# Side-chain replacements in a minibinder against a DsrH/TusB family protein

The target is a DsrH/TusB family sulfur metabolism protein from Methylicorpusculum.

Target sequence: MLHLVFESSPEPIVLERIDKGDDVVFIGMSVQRLISQAFKEKIRGLSKEIKWYALQDALLIHGIQPSEFPDNIEVIGYLDLIRLTTVNEVIHSWS

Starting binder sequence: SLLMRYISEMYTGLPKAPILLGKVAGMPSDELMNVMKDSYATIKKRFADFLKKARKADLGDPDELARATETARQLRNKLNVLIFVQNEIIKQNQ

Computed backbone of the complex, before any changes:
Amino acid sequence: MLHLVFESSPEPIVLERIDKGDDVVFIGMSVQRLISQAFKEKIRGLSKEIKWYALQDALLIHGIQPSEFPDNIEVIGYLDLIRLTTVNEVIHSWS
Amino acid sequence: SLLMRYISEMYTGLPKAPILLGKVAGMPSDELMNVMKDSYATIKKRFADFLKKARKADLGDPDELARATETARQLRNKLNVLIFVQNEIIKQNQ
């Protein structure tokens, strides 16, 4: 399953519905949560089989550098975003 | 109904994607343009096939309605990502 997270506050509902093998992409204002210590601790407790991504253009707009968030979050562009939509039959958008 | 909402969103969104992709100068790469065009063509084909199946389905059956609704929702979700990326590229070219 592909999760697209647009909101600045991806609250416990999103985290409760993520399962092993899922792809999670932070888009827009939600990238601001990646530098939060509370969020960093929450994702440490989740399955290592979850794949975490952040959209490069969103990071640039918000002035966030890769060194400011966990290294298991991969920075991706629009090409990889579209490719994720093609390899996942199920997409869920969180706003 | 949710099914009719998702079908309506497809009819609204499908014309927007081809116009912009066919006319956008300054695409970041040929590879991105080709991947987006291929994804659009696949979505358009799947939507046409979905409509053919939905005409034959017994949508009074709750299980058939739920499956059709989920298929339409996923087509809408994939189309919305294409439109989102297209709109972001247009913004960057201004």
């Amino acid at each position: 399953m592909l999760h697209l997270v647009f909101e600045s506050s991806p609250e416990p509902i999103v985290l409760e519905r993520i399962d092993k093998g899922d792809d999670v992409v932070f888009i827009g204002m939600s990238v601001q949560r990646l530098i939060s210590q509370a969020f960093k601790e929450k994702i440490r407790g989740l399955s290592k089989e979850i794949k975490w991504y952040a959209l490069q253009d969103a990071l640039l707009i918000h002035g966030i550098q890769p060194s400011e968030f966990p290294d298991n979050i991969e920075v991706i562009g629009y090409l990889d975003l579209i490719r994720l939509t093609t390899v996942n039959e199920v997409i869920h958008s969180w706003s | 109904s949710l099914l009719m909402r998702y079908i309506s969103e497809m009819y609204t969104g499908l014309p927007k994607a081809p116009i912009l992709l066919g006319k956008v100068a300054g695409m970041p790469s040929d590879e991105l343009m080709n991947v987006m065009k291929d994804s659009y063509a696949t979505i358009k084909k799947r939507f046409a096939d979905f409509l053919k199946k939905a005409r034959k389905a017994d949508l009074g059956d709750p299980d058939e309605l739920a499956r059709a609704t989920e298929t339409a929702r996923q087509l809408r979700n994939k189309l919305n990502v294409l439109i989102f990326v297209q709109n972001e590229i247009i913004k960057q070219n201004q």

All structures and binding outcomes described here are computed predictions, not measurements.

## The helices facing target Tyr78 and Leu79

Round 1 introduces Glu88Lys into helix 3 of the starting binder, which serves as the first template. The variant is predicted to bind the target about as well as the template. Like the glutamate, the lysine rests against target Tyr78, and its positive charge adds a salt bridge to target Asp57. Binder Ile89 also reaches target Tyr78, but binder Gln92 loses its hydrogen bond to target Asp57, so gains and losses may cancel. The replacement is not kept.

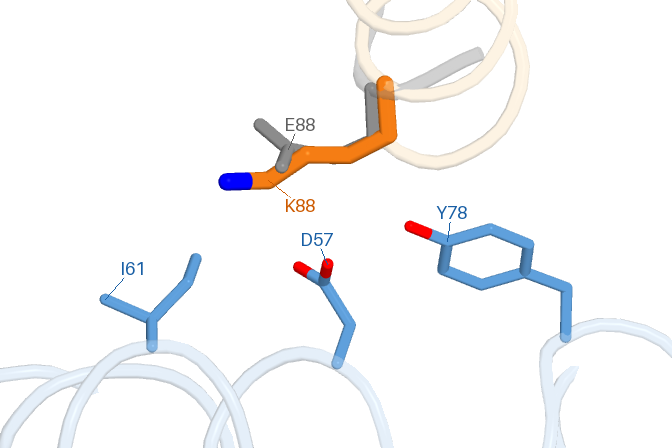
Glu88Lys beside target Asp57, Ile61 and Tyr78, with the old side chain in gray, the new one in orange and target residues in blue. The close-ups each come from a single predicted structure, whose polar contacts are dashed; the text follows the consensus of the predictions, so the two can differ.

In round 2, the effect of Leu32Met, Val35Ala and Phe84Gly is to weaken predicted binding greatly. In binder helix 2, Met32 keeps the leucine's contacts with target Tyr78 and Leu79, whereas Ala35 only grazes target Leu79 and Ile82, against which the valine packs. In helix 3, glycine gives up the ring's contacts with target Phe6 and Ile27. Lost hydrophobic packing is a likely cause, and glycine may also destabilize the helix.

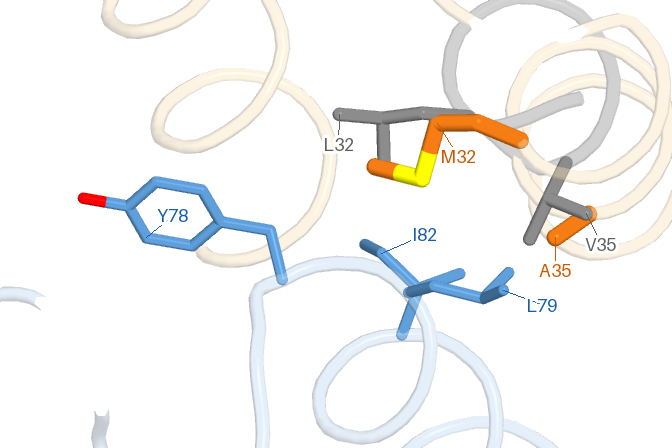
Leu32Met and Val35Ala with target Tyr78, Leu79 and Ile82.

If the binder takes on Phe84Trp, Val85Leu and Glu88Phe, as in round 3, its engagement with the target is expected to be severely impaired. Binder Trp84 still meets target Phe6 and Ile27, Leu85 adds target Leu81, and Phe88 extends to target Leu55, Asp57 and Ile61. However, binder Val81 shifts from target Leu81 to target Leu4, Glu31 loses its salt bridge to target Arg83, and Gln92 loses its bond to target Asp57. The added bulk may unsettle the fit even as it creates contacts.

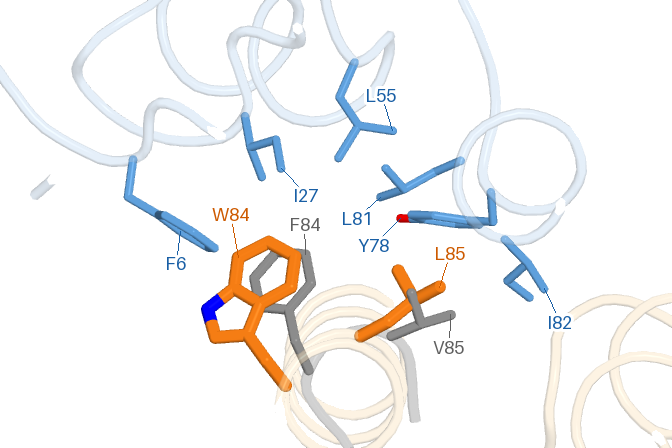
Val85Leu and Phe84Trp with target Phe6, Ile27, Leu55, Tyr78, Leu81 and Ile82.

The round 4 variant, carrying Glu31Asp, Glu70Met and Gln92Pro, is predicted to bind the target less well. Binder Asp31 retains the negative charge but is shorter, losing the salt bridge to target Arg83 and most of the contact with target Leu79. Pro92 lacks the glutamine's hydrogen bonds to target Asp57 and Tyr78, while Met70 gives up only a marginal contact with target Val90. The missing polar interactions plausibly account for the decline.

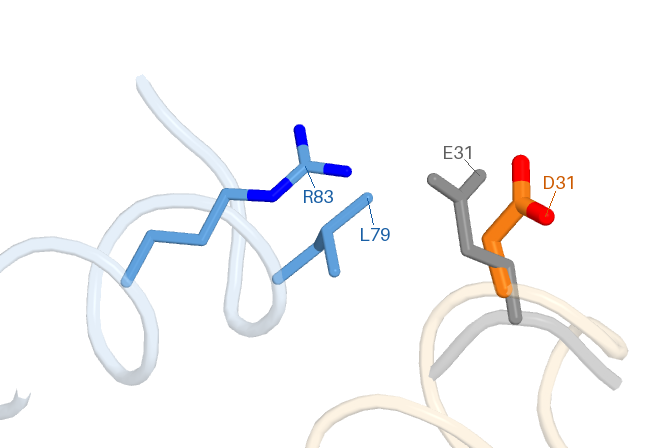
Glu31Asp with target Leu79 and Arg83.

## Along helix 3

In round 5, what Glu31Asp, Val81His and Val85Leu do to modelled binding is weaken it sharply. The variant has no reliable bound arrangement, so its contacts cannot be assigned. In the template, binder Val81 lies against target Leu81 and Thr85, and binder Val85 against target Tyr78 and Ile82. A polar ring and a longer aliphatic side chain may fit poorly in sites that accommodate valine.

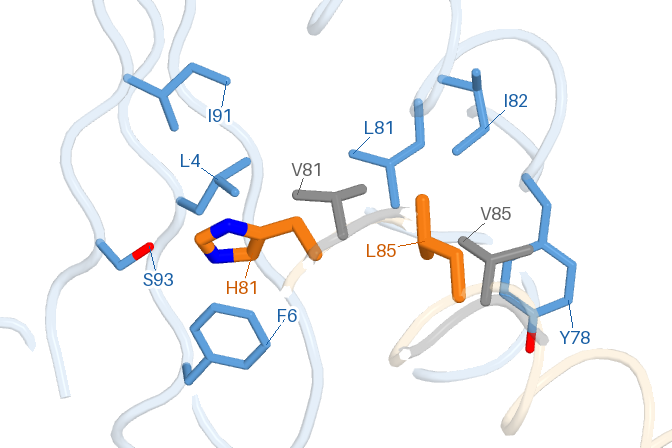
Val85Leu and Val81His superimposed on the template's pose, near target Leu4, Phe6, Tyr78, Leu81, Ile82 and Ile91.

When the binder takes on Asn77Asp, Val81His and Val85Leu in round 6, its predicted engagement is again severely impaired, and its position on the target is uncertain. In the template, binder Asn77 contacts target Ile91 and hydrogen-bonds to its backbone. Aspartate lacks the amide's donor group and might not sustain that bond, but its effect cannot be separated from those of the two valine replacements.

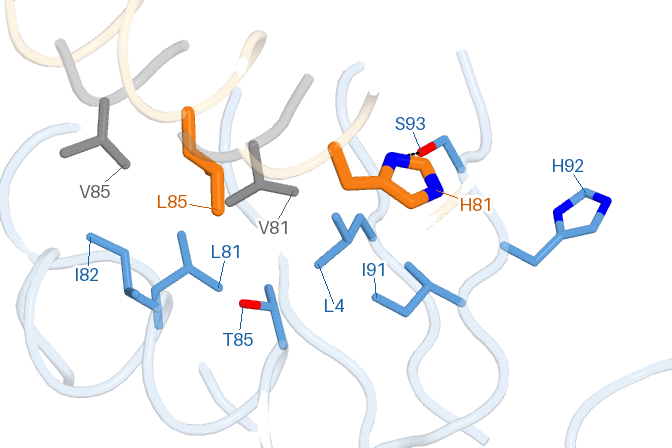
Val81His and Val85Leu with target Leu4, Leu81, Ile82, Thr85, Ile91, His92 and Ser93.

The Phe84Tyr variant of round 7 is predicted to bind the target about as well as the template. Both rings pack against target Phe6 and Ile27, and the added hydroxyl appears to be tolerated without finding a partner. The starting design remains the template.

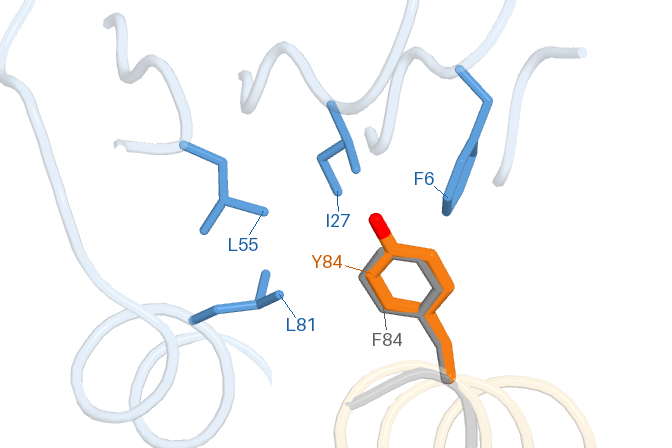
Phe84Tyr with target Phe6, Ile27, Leu55 and Leu81.

In round 8, the effect of Arg73Lys, Phe84Met and Glu88Lys is to strengthen predicted binding, and all three pass into the new template. The flexible binder Met84 keeps the contacts with target Phe6 and Ile27. Lys88 lies against target Tyr78 and forms a salt bridge with target Asp57, while Lys73 drops the arginine's faint contacts with target Ile91 and His92.

Elsewhere, binder Ile89 gains target Tyr78, Gln92 loses its bond to target Asp57, and Lys78 no longer packs against target Ile91. Because Glu88Lys alone makes little difference, the gain probably involves one or both of the other replacements, perhaps in concert with it.

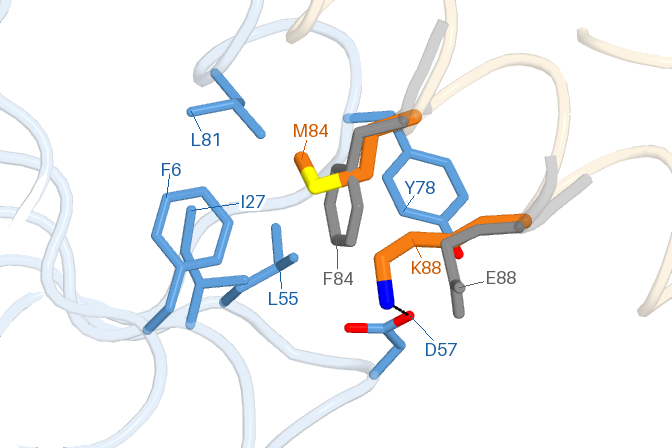
Phe84Met and Glu88Lys with target Phe6, Ile27, Leu55, Asp57, Tyr78 and Leu81.

## Helix 2 and the polar contacts of helix 3

If the new template takes on Glu31Asn, Leu32Ile and Met36Glu, as in round 9, its engagement is expected to be greatly impaired. No dependable complex is obtained. A neutral Asn31 cannot reproduce the binder's salt bridge to target Arg83, and Glu36 would put a charge where methionine brushes the nonpolar target Ile82. The different branching of Ile32 may also alter packing against target Tyr78 and Leu79.

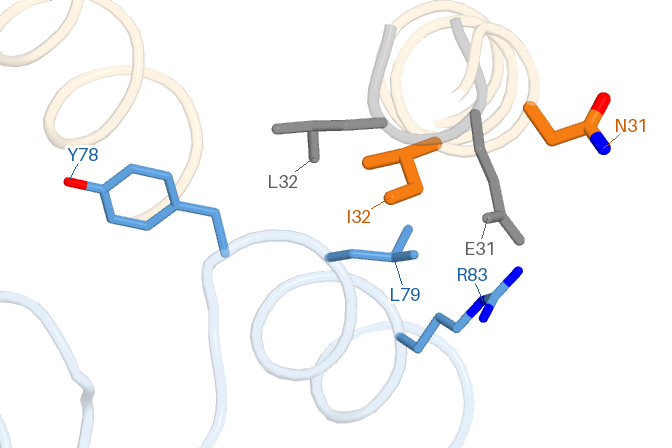
Leu32Ile and Glu31Asn superimposed on the template's pose, with target Tyr78, Leu79 and Arg83.

The round 10 variant, with Met36Leu, Gln74Ile and Gln92Trp, is predicted to bind the target far less well and cannot be placed with confidence. In the template, binder Gln74 lies against target Val90 and hydrogen-bonds to the backbone of target Ile91, while Gln92 bonds to target Tyr78. Removing both amides may cost these bonds. Leu36 keeps the position near target Ile82 hydrophobic, and its contribution is unknown.

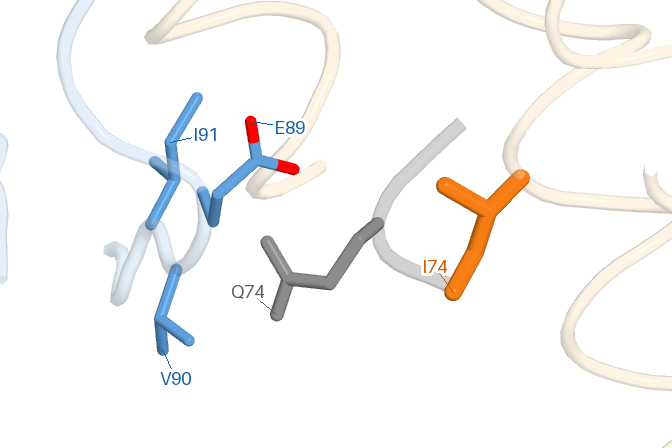
Gln74Ile superimposed on the template's pose, with target Glu89, Val90 and Ile91.

In round 11, what Gln92Ala does to computed binding is weaken it. The glutamine, near the end of binder helix 3, both packs against target Tyr78 and hydrogen-bonds to it, whereas alanine makes no lasting contact. This single replacement suggests that a polar side chain long enough to reach the tyrosine is useful even at the edge of the interface.

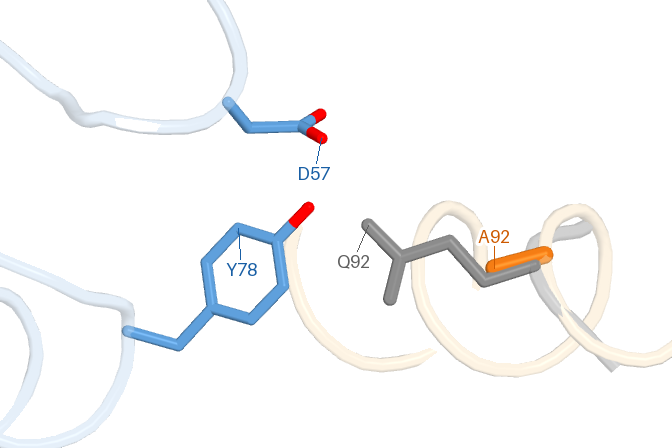
Gln92Ala with target Asp57 and Tyr78.

When the binder takes on Val35Tyr, Asn77Val and Met84Leu in round 12, its predicted engagement is severely impaired. No well-defined complex is available to explain this. Tyrosine may be too large for the site of binder Val35 against target Leu79 and Ile82, and a valine side chain at position 77 cannot hydrogen-bond to the backbone of target Ile91. Whether Leu84 suits target Phe6 and Ile27 is unresolved.

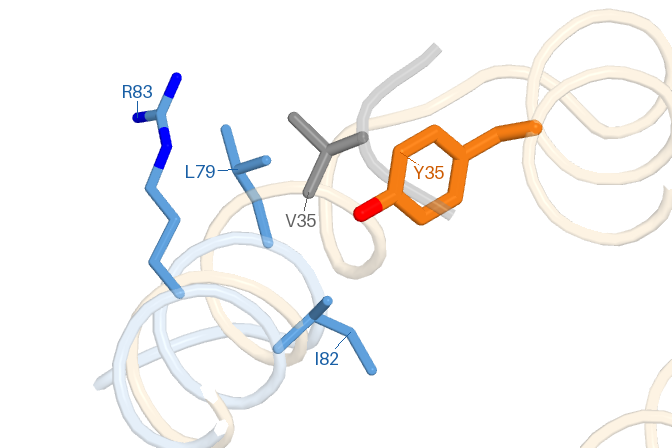
Val35Tyr superimposed on the template's pose, with target Leu79, Ile82 and Arg83.

The round 13 variant, combining Leu32Ala, Val35Ala and Val81Thr, is predicted to bind the target much more weakly, and its placement is unreliable. The alanines remove nonpolar surface that covers target Tyr78, Leu79 and Ile82 in the template. Threonine preserves the shape of valine but would bring a hydroxyl toward target Leu81. Together they probably leave too little hydrophobic contact.

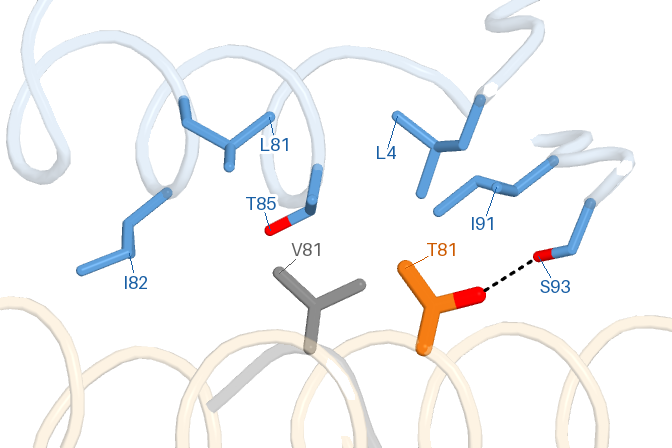
Val81Thr with target Leu4, Leu81, Ile82, Thr85, Ile91 and Ser93.

In round 14, the effect of Leu32Arg is to weaken predicted binding greatly. Arginine keeps the leucine's contact with target Leu79 but not with target Tyr78. Binder Glu31 and Asn77 lose packing against target Leu79 and Ile91, respectively, and binder Arg46 loses its salt bridge to target Glu89. Renewed contacts of binder Lys78 with target Ile91 and binder Gln92 with target Asp57 do not compensate. A charge in this hydrophobic patch appears to disturb distant parts of the interface.

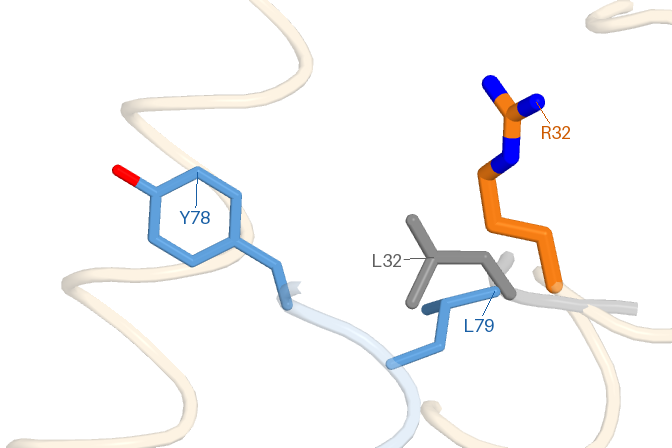
Leu32Arg with target Tyr78 and Leu79.

## The middle of helix 3, and helix 1

If the binder takes on Val85Leu alone, as in round 15, its engagement is expected to be severely impaired. No trustworthy complex results, although leucine is just one carbon larger. The site against target Tyr78 and Ile82 therefore seems to select for size and shape as well as hydrophobicity. This replacement may also contribute to the losses in rounds 3, 5 and 6.

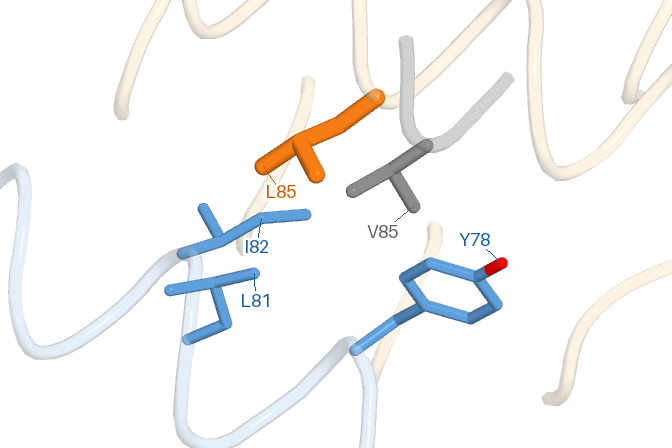
Val85Leu with target Tyr78, Leu81 and Ile82.

The round 16 variant, with Glu31Met, Lys78Glu and Val85Leu, is predicted to bind the target far less well, and its contacts are undetermined. Binder Met31 has no charge to pair with target Arg83. In the template, binder Lys78 hydrogen-bonds to the backbone of target Thr85 and Asn88, a donor role that glutamate cannot fill. Since Val85Leu alone causes a large loss, the cost of the other two remains unknown.

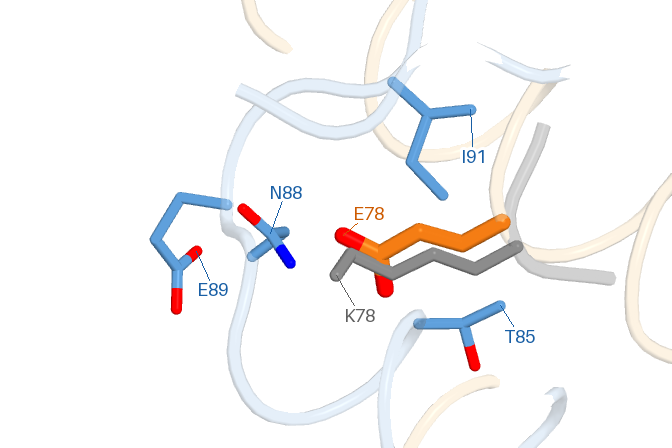
Lys78Glu superimposed on the template's pose, with target Thr85, Asn88, Glu89 and Ile91.

In round 17, what Met84Val does to modelled binding is weaken it. Methionine reaches target Phe6 and Ile27, while valine holds no consistent contact with the target. Valine is probably too short for this site, and its branching close to the backbone is also less favorable in a helix.

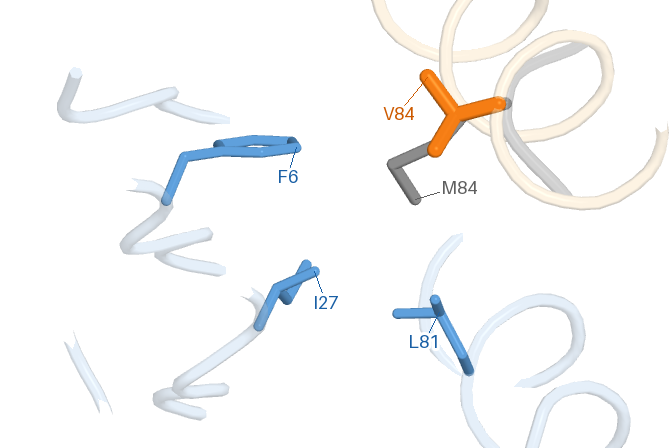
Met84Val with target Phe6, Ile27 and Leu81.

When the binder takes on Tyr11Glu in round 18, its predicted engagement is enhanced, and the variant becomes the template. Position 11 lies in binder helix 1, where neither side chain makes lasting contact with the target, so the contacts do not explain the gain. An indirect effect on the binder's fold or charge is possible.

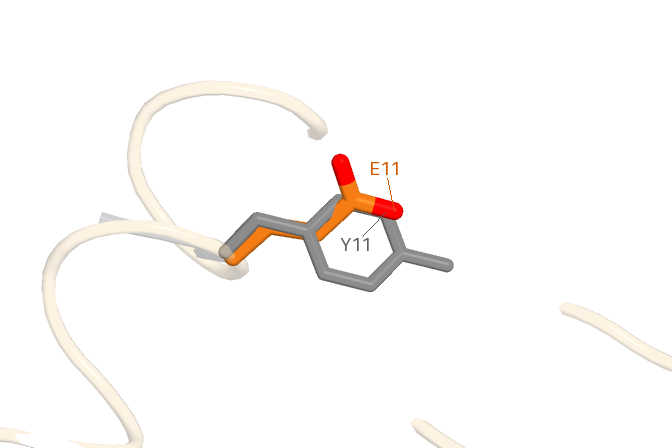
Tyr11Glu, with no target residue near enough to be drawn.

## The interface as a whole

The best design carries Tyr11Glu, Arg73Lys, Phe84Met and Glu88Lys. It is predicted to bind far better than the starting design, and its interface is modelled with confidence.

Final binder sequence: SLLMRYISEMETGLPKAPILLGKVAGMPSDELMNVMKDSYATIKKRFADFLKKARKADLGDPDELARATETAKQLRNKLNVLIMVQNKIIKQNQ

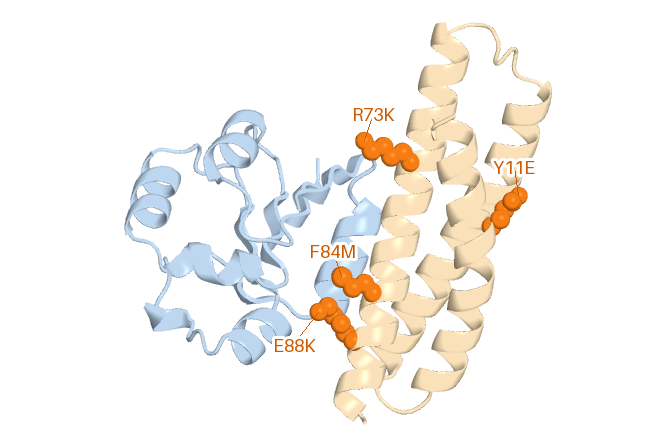
The final complex, with the target in pale blue, the binder in pale orange and side chains that differ from the start as orange spheres.

The predictions favor a closely fitted hydrophobic center over target Tyr78, Leu79, Leu81 and Ile82, supplied by binder Leu32 and compact valines at 35, 81 and 85, with Met36 and Ile89 alongside. Binder position 84 needs enough nonpolar reach to meet target Phe6, as methionine, phenylalanine and tyrosine have.

Around this center, the favored design pairs binder Glu31, Arg46 and Lys88 with target Arg83, Glu89 and Asp57, respectively, although Lys88 alone brings no clear predicted gain. Binder Gln74, Asn77 and Lys78 hydrogen-bond to the target backbone, and Gln92 to target Tyr78. Away from the interface, glutamate is favored over tyrosine at binder position 11.

The clearest choices to avoid in the binder are arginine at 32, leucine at 85, valine at 84 and alanine at 92, each of which lowers predicted binding on its own. Less certainly, because they appear only in combination, the predictions also disfavor resizing Val35, making position 81 polar, and giving up the polar contacts at 31, 74, 77 and 78.